User: The target is hydroxysteroid dehydrogenase-like protein 2.

Target sequence: MLPGIRMKRNGKKVALVVGGSRGIGRQIAIDLAKSDYYVVVVAKTTSDAYKTDPFPPDPNSSQSTINTVVREIKEAGDDALALPVDVRDPASVANIVDETVRQLGSLDVLVYNSGAIWWASVEDTPMKRFQLMQRVNLEGLYGSIQAAFPHWKRQGWNARIVVVSPPIYSRFFRGKTAYAVGKVGMSVLTKGLAMDFVRQGRTDMAITSIWPASAIESAATRKHRDPSVQQDLRRPTIFSDAILAMLKAPPGEVNGLIDTDEDFLRKRDVTDFSKYSVVPGSTPRRIMPAEFPKLEVAEQDDEGQRMDSTKLTKSKL

Starting binder: GLDISEYSYQELFDLLFTLVDFVDSPGAEKHPSFKKFKKEVEQIKKFLEENVTEEEQINSLFS

The predicted pose of the binder on its target:
């Protein structure tokens, strides 16, 4: 490519996948690219993809980076680019959003697949680990969305946000509350921002949360010697297929939705999940409850119009 | 038994995620491997707490 030439998206919608270098995030990036998106794959770790041997690397190992994922996509005949990001740093987050639009002209889909986990009690979780989870999970998501708003305004408020965050239910909190604060907070953001889009008349915007209903295979699960682990695993393609189905749905059907991959696919008339079983013939056990608590209550007349801190008058002159 | 030395830090975080989901799922206590997986969860947590830096935690989980 000649220096200084801005890359065209080839008429494709642009999808930014935060946390796209391995596992579920890699699968999302690959399957979006196969579905005619120009994919921007972002994570912190980079590599020289052309020195990776064997190629492709194990998709669940640390050898899978944003650079190797982009090479996989390009070798399949699809479109992608890689940008490094540190989601703890708001400037880094704003930069990869602005750079996406500078190179490709738009941002149409933001997928946030966050990565910081620490599972301990409130009493035993060190403050530094708690703060790290909030920076990666909450602040990284919030900053990515905030950085995207000027571009979405210019684009006419026609974009999709997909948040990898859980349904809100009490069993998720137990024994991992420090982690759950951030992850559930991401789902609160989905609900709240979705309501804002409706009240602001931005009916072509949607924000949706998705979570796995059953365990997804990883390199670590392949190494585990207990065969009952294998019997309960699904391929990561169930997750990317559900995301693609959400993106194909009209915005009003998915805006503010918090769902599992399996449950959404069933709403789209998928009845045979056997292709997703890691072990042929197995029926992977569902780990999510069959039903989730109702969250919605009737709004008051002034909901969404209540006092805004940015509109407080410091003088009555 | 689980031999932690066979796993990278990234693999241990991924395995911990899967096993915690399993142990916390409805009816898990009736599974013949429940007590085994519960012990593995605690073993992995202790190892990560004692051995993983904050930077390694980010790099292991952020894909």
């Amino acid at each position: 490519m000649l220096p200084g030439i801005r890359m065209k998206r080839n008429g494709k919608k642009v999808a930014l996948v935060v946390g796209g270098s391995r596992g579920i995030g890699r699968q999302i990036a690959i399957d979006l690219a196969k579905s005619d998106y120009y994919v921007v794959v972002v994570a912190k770790t980079t590599s020289d993809a052309y020195k990776t041997d064997p190629f492709p690397p194990d998709p669940n190992s640390s050898q899978s980076t944003i650079n190797t994922v982009v090479r996989e996509i390009k070798e399949a005949g699809d479109d992608a680019l890689a940008l490094p990001v540190d989601v703890r740093d708001p400037a880094s987050v704003a930069n990869i959003v602005d750079e996406t639009v500078r190179q490709l002209g738009s941002l149409d889909v933001l997928v946030y697949n966050s990565g910081a986990i620490w599972w301990a009690s409130v009493e035993d979780t060190p403050m530094k680990r708690f703060q790290l989870m909030q920076r990666v999970n909450l602040e990284g998501l919030y900053g990515s969305i905030q950085a995207a708003f000027p571009h979405w305004k210019r684009q006419g408020w026609n974009a999709r946000i997909v948040v990898v965050s859980p349904p809100i239910y009490s069993r998720f909190f137990r024994g991992k509350t420090a982690y759950a604060v951030g992850k559930v907070g991401m789902s609160v953001l989905t609900k709240g921002l979705a309501m804002d889009f409706v009240r602001q008349g931005r009916t072509d915007m949607a924000i949706t949360s998705i979570w796995p209903a059953s365990a997804i295979e990883s390199a670590a699960t392949r190494k585990h010697r207990d065969p009952s682990v294998q019997q309960d695993l699904r391929r990561p393609t169930i997750f990317s297929d559900a995301i693609l189905a959400m993106l194909k749905a009209p915005p009003g059907e998915v805006n503010g939705l918090i769902d599992t991959d399996e449950d959404f696919l069933r709403k789209r008339d998928v009845t045979d999940f056997s292709k997703y079983s890691v072990v042929p013939g197995s029926t992977p056990r569902r780990i999510m409850p069959a039903e989730f608590p109702k969250l919605e209550v009737a709004e008051q007349d002034d909901e969404g119009q209540r006092m805004d801190s940015t509109k407080l008058t410091k003088s009555k002159l | 038994g689980l031999d932690i030395s066979e796993y990278s830090y990234q693999e241990l975080f991924d395995l911990l995620f899967t096993l915690v989901d399993f142990v916390d799922s409805p009816g898990a206590e009736k599974h013949p491997s429940f007590k085994k997986f519960k012990k593995e969860v605690e073993q992995i947590k202790k190892f990560l707490e004692e051995n993983v830096t904050e930077e390694e935690q980010i790099n292991s989980l952020f894909s």

All structures and effects on binding here are a model's predictions, plausible guesses rather than measurements.

What does p.Glu6Asp + p.Glu54Asp do to the binder?

Advisor: Binder Glu6 contacts target Lys223 and Arg225, while Glu54 rests against target Leu132. Shortening both is predicted to leave binding about the same, so the starting design remains the parent, the best so far. Asp6 loses the salt bridge to Arg225, but Asp54 pairs with target Lys128 and Arg129, so gains may offset losses.

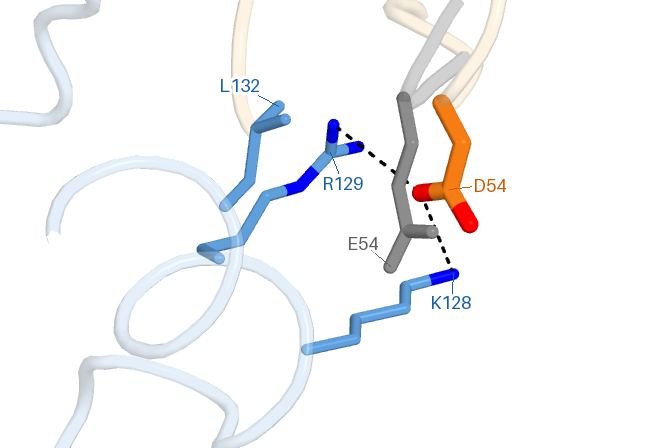
The p.Glu54Asp change, old side chain gray and new orange, with target Lys128, Arg129 and Leu132 in blue. Here and below, any dashes link polar atoms that lie close in one sampled model; the discussion ignores those that don't recur across predictions.

User: What about p.Leu48Val + p.Thr53Val?

Advisor: Leu48, in binder helix 2, lies against target Trp118, and loop residue Thr53 grazes target Arg129. This variant is predicted to impair binding. No reliable bound arrangement emerges, so the reason is uncertain, though valine may be too short to cover Trp118.

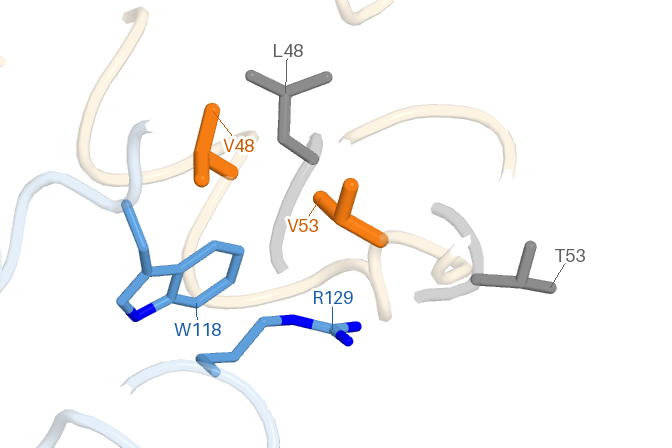
Changes p.Leu48Val + p.Thr53Val, with target Trp118 and Arg129.

User: And p.Leu15Phe + p.Gln57Arg?

Advisor: Leu15, in binder helix 1, touches target His224. Gln57, in helix 3, sits against target Trp118 and Leu132 and hydrogen-bonds to Arg129 and the Ile117 backbone. The pair is predicted to impair binding, and the binder cannot be placed with confidence. Arginine might crowd this site and repel Arg129, but either change could be responsible.

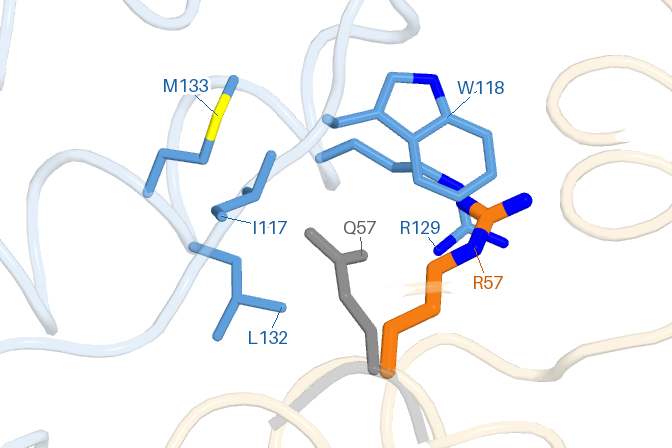
The p.Gln57Arg change overlaid on the parent's pose, near target Ile117, Trp118, Arg129 and Leu132.

User: How does p.Tyr7Asp + p.Glu11Tyr fare?

Advisor: Binder Tyr7 and Glu11 both lean on target Ala220 and Lys223, with Glu11 forming a salt bridge to the lysine. Replacing them is predicted to impair binding. The new contacts are unclear, but the ring and the negative charge seemingly cannot trade places.

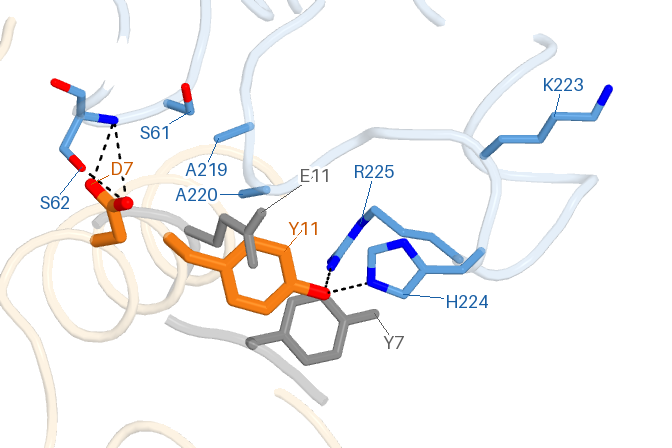
Changes p.Tyr7Asp + p.Glu11Tyr, with target Ala220, Lys223 and Arg225.

User: What happens with p.Phe37Asn + p.Glu49Asp?

Advisor: In binder helix 2, Phe37 meets target Asp226 and Val229, and Glu49 meets target Trp118. Predicted binding hardly changes, and the parent stays. The binder shifts, leaving Asn37 without a stable partner while Asp49 forms salt bridges with target Lys128 and Arg129. These and other new charge pairs may make up for lost packing.

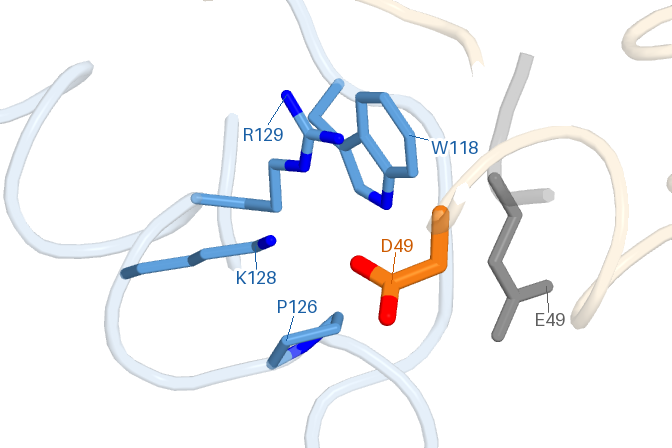
The p.Glu49Asp change, with target Trp118, Lys128 and Arg129.

User: What does p.Glu11Tyr + p.Gln57Arg do?

Advisor: Binder Glu11 pairs with target Lys223, and Gln57 hydrogen-bonds to target Ile117 and Arg129. Together the changes are predicted to impair binding. There is no dependable pose to inspect. Losing those polar contacts is a plausible cause, although neither change is isolated.

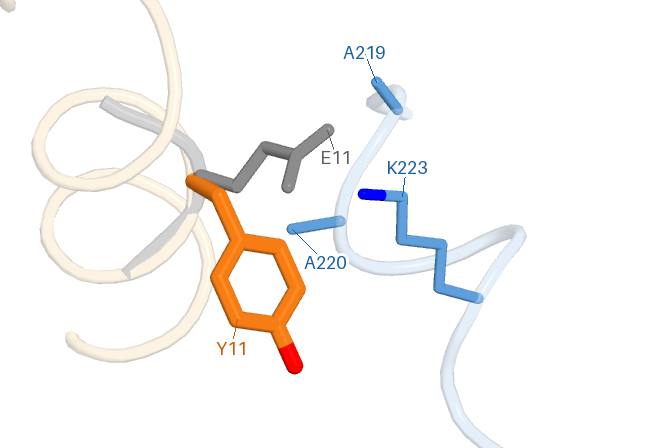
The p.Glu11Tyr change overlaid on the parent's pose, near target Ala219, Ala220 and Lys223.

User: How about p.Phe17Ser + p.Glu40His?

Advisor: Binder Phe17 nestles against target Trp119 and Trp211, and Glu40 hydrogen-bonds to target His224. The prediction is impaired binding, with the binder's position unresolved. A small polar serine probably cannot replace a ring against the tryptophans, and the histidine may add to the cost.

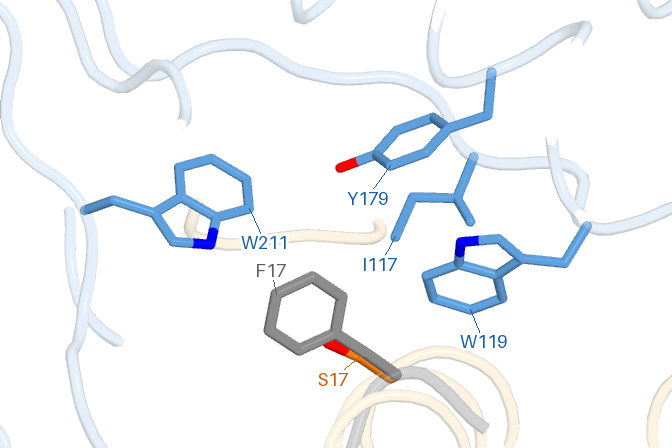
The p.Phe17Ser change, with target Ile117, Trp119, Tyr179 and Trp211.

User: And p.Ser33Thr + p.Leu48Lys?

Advisor: Ser33, in a binder loop, hydrogen-bonds to target Asp226, while Leu48 covers target Trp118. This combination is predicted to impair binding and yields no trustworthy arrangement. As with valine, losing leucine's nonpolar fit could explain it, but both variants carry another change.

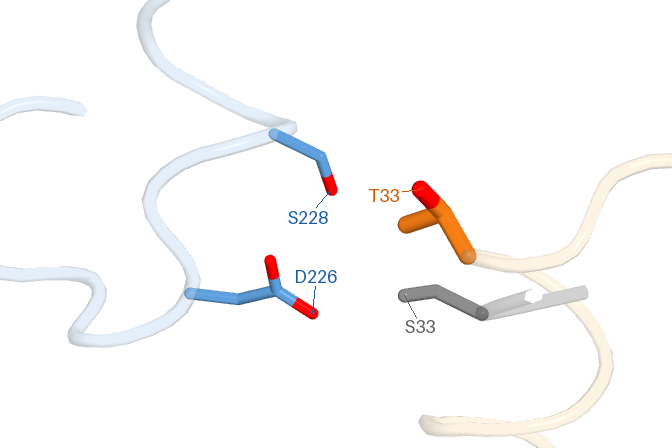
The p.Ser33Thr change overlaid on the parent's pose, near target Asp226 and Ser228.

User: What about p.Ile58Tyr + p.Leu61Gln?

Advisor: Ile58, in binder helix 3, touches target Arg88 and Leu132, and Leu61, in the following loop, touches target Ile117. This variant is predicted to improve binding greatly and becomes the parent.

Tyr58 lies against target Lys44, Val87, Arg88 and Val136 and hydrogen-bonds to the Val87 backbone. Gln61 keeps the Ile117 contact, hydrogen-bonds to target Tyr179, and pairs backbone to backbone with target Gly115. Both residues seem to suit a surface where nonpolar patches adjoin polar groups, though their shares of the gain cannot be separated.

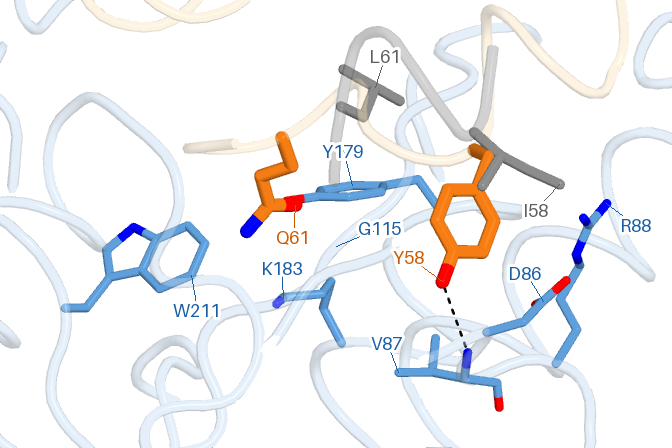
Changes p.Ile58Tyr + p.Leu61Gln, with target Val87, Arg88, Gly115 and Tyr179.

User: What comes of p.Gln10Tyr + p.Gln57Phe?

Advisor: Binder Gln10 rests on target Arg22, and Gln57 hydrogen-bonds to target Ile117 and Arg129. Putting rings at both positions is predicted to impair binding. Tyr10 still meets Arg22, and Phe57 still fills its site but loses the hydrogen bonds. That suggests packing alone cannot replace glutamine's amide.

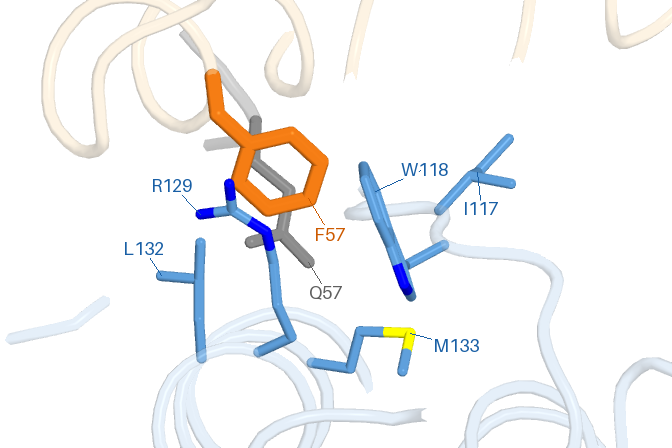
The p.Gln57Phe change, with target Ile117, Trp118, Arg129 and Leu132.

User: And p.Leu15Phe + p.Phe62Trp?

Advisor: Binder Leu15 touches target His224, and Phe62, in the binder's tail, sits among target Ile24, Val164, Trp211 and Pro212. Enlarging both is predicted to impair binding. Each keeps its partners, with Phe15 adding target Ala220 and Trp62 a backbone hydrogen bond to target Asn113. Binder Ser60 loses its bond to target Gly115, but the contacts offer no clear explanation.

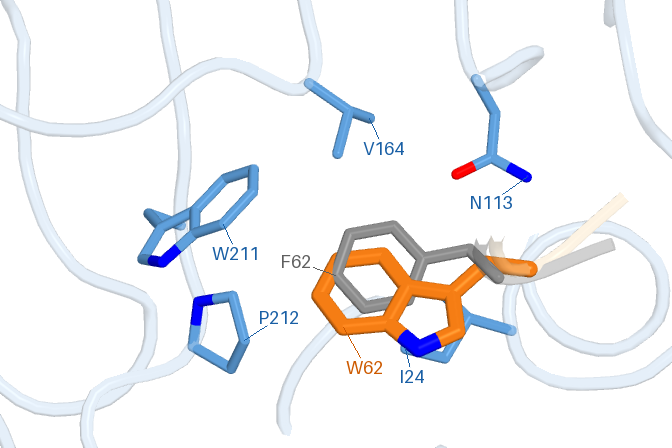
The p.Phe62Trp change, with target Ile24, Asn113, Val164, Trp211 and Pro212.

User: How does p.Asp14Glu + p.Ser25Asp compare?

Advisor: Binder Asp14 forms a salt bridge with target Arg22 and touches Ser218, while Ser25 lies against target Ile287. The changes are predicted to impair binding. Glu14 hydrogen-bonds to Ser218 but loses Arg22, and Asp25 leaves Ile287 to pair with target Arg285. The new salt bridge may be worth less than the contacts given up.

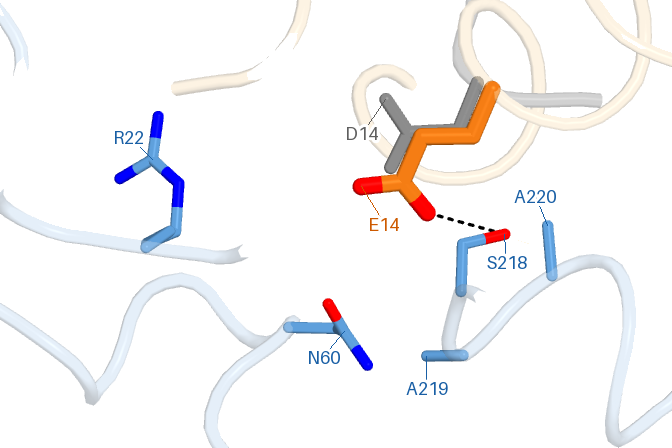
The p.Asp14Glu change, with target Arg22 and Ser218.

User: What happens with p.Ser25Ala + p.Lys45Gln?

Advisor: Binder loop residue Ser25 touches target Ile287, and Lys45, in helix 2, lies on target Trp119. The pair is predicted to improve binding, so both changes join the parent. Ala25 keeps the Ile287 contact, and Gln45 hydrogen-bonds to the Trp119 backbone. A methyl group may suit isoleucine better than a hydroxyl does, or the new hydrogen bond may supply the gain.

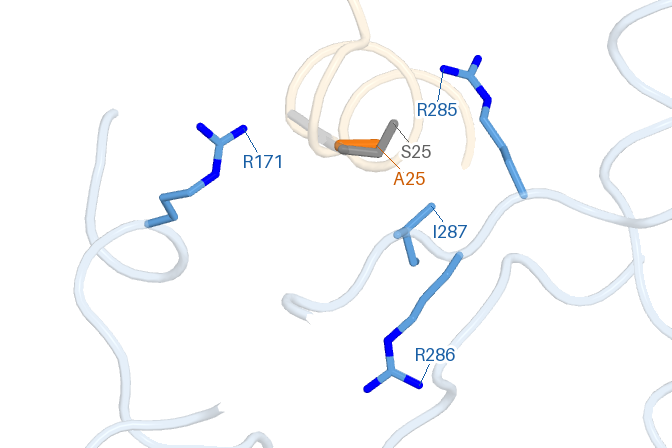
The p.Ser25Ala change, with target Arg171, Arg285 and Ile287.

User: What about p.Glu55Met + p.Tyr58Phe?

Advisor: Binder Glu55 forms salt bridges with target Lys44 and Arg88, and Tyr58 hydrogen-bonds to the target's Val87 backbone. Here binding is predicted to be impaired. Met55 only brushes Arg88, while Phe58 retains much of the packing without the hydrogen bond. This patch probably favors the charge, the hydroxyl or both.

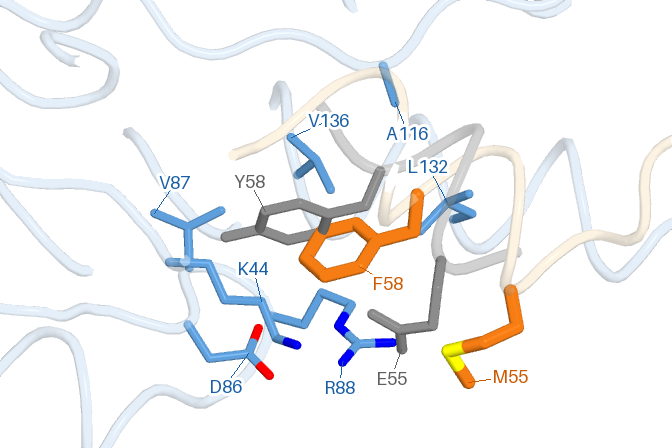
Changes p.Glu55Met + p.Tyr58Phe, with target Lys44, Val87, Arg88 and Val136.

User: And p.Gln10Pro + p.Phe62Asn?

Advisor: Binder Gln10 hydrogen-bonds to target Arg22, and Phe62 occupies the nonpolar site around target Ile24 and Trp211. Predicted binding is essentially unchanged, so the parent is kept. Pro10 makes only glancing contact with target Arg22 and Asn60, and Asn62 rests on Arg22. The contacts do not explain why losing the ring's packing is tolerated.

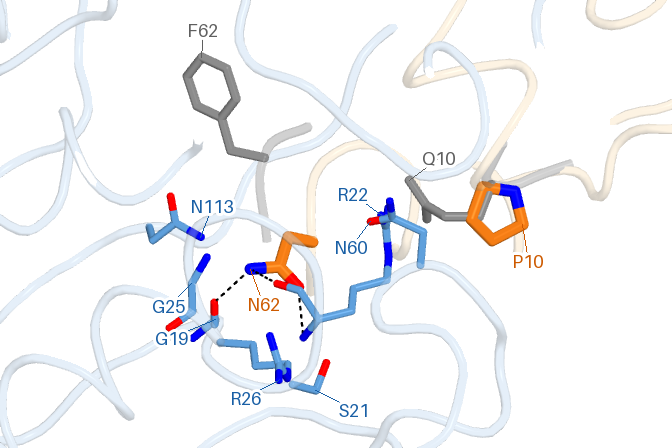
Changes p.Gln10Pro + p.Phe62Asn, with the parent overlaid on the new pose, near target Arg22, Asn60 and Asn113.

User: What does p.Val52Ser + p.Asn59Phe do?

Advisor: Binder Val52 touches target Trp118, and the backbones of Val52 and Asn59 hydrogen-bond to target Arg129 and Arg22, respectively. The variant is predicted to bind about as well as the parent and is not carried forward. Both backbone bonds persist. Ser52 trades Trp118 for a side-chain bond to Arg129, and Phe59 reaches target Lys44, perhaps balancing contacts lost in the tail.

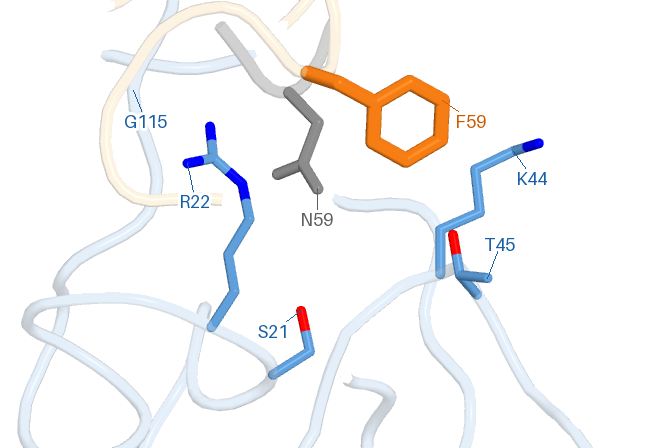
The p.Asn59Phe change, with target Arg22 and Lys44.

User: Which design is best overall, and what does this target want from a binder?

Advisor: The best carries p.Ser25Ala + p.Lys45Gln + p.Ile58Tyr + p.Leu61Gln, which together are predicted to improve binding greatly over the start.

Its sequence: GLDISEYSYQELFDLLFTLVDFVDAPGAEKHPSFKKFKKEVEQIQKFLEENVTEEEQYNSQFS

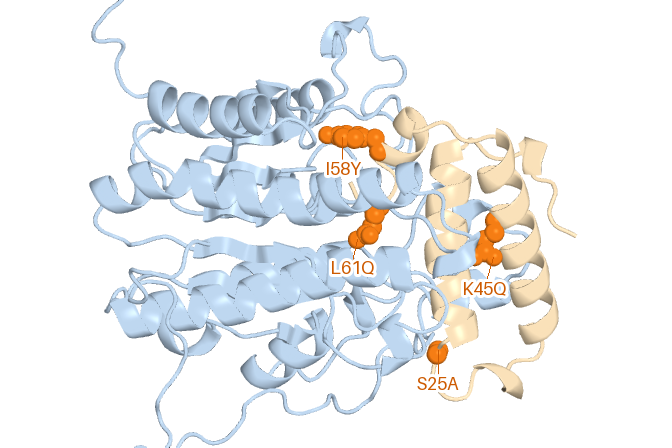
The whole final complex, target pale blue and binder pale orange, with side chains that differ from the start as orange spheres.

The predictions favor side chains that combine packing with hydrogen bonds, often to the target's backbone. Binder Gln57 does this at target Ile117 and Arg129, Tyr58 at target Val87, and Gln61 at target Tyr179. Binder Gln45 adds a bond to the target's Trp119 backbone.

They also favor an aromatic ring at binder position 17, against target Trp119 and Trp211, leucine at 48, and a small nonpolar residue at 25, beside target Ile287. The target's basic residues are best met by acids, with binder Glu11 facing Lys223, Asp14 facing Arg22, and Glu55 facing Lys44 and Arg88.

The predictions disfavor arginine or phenylalanine at binder position 57, tyrosine at 11, serine at 17, valine or lysine at 48, added bulk at 15 and 62 together, and stripping the polar groups from 55 and 58. Positions 6, 37, 49, 52, 54 and 59 appear more forgiving. Because every variant pairs two changes, each preference at a single position remains an inference.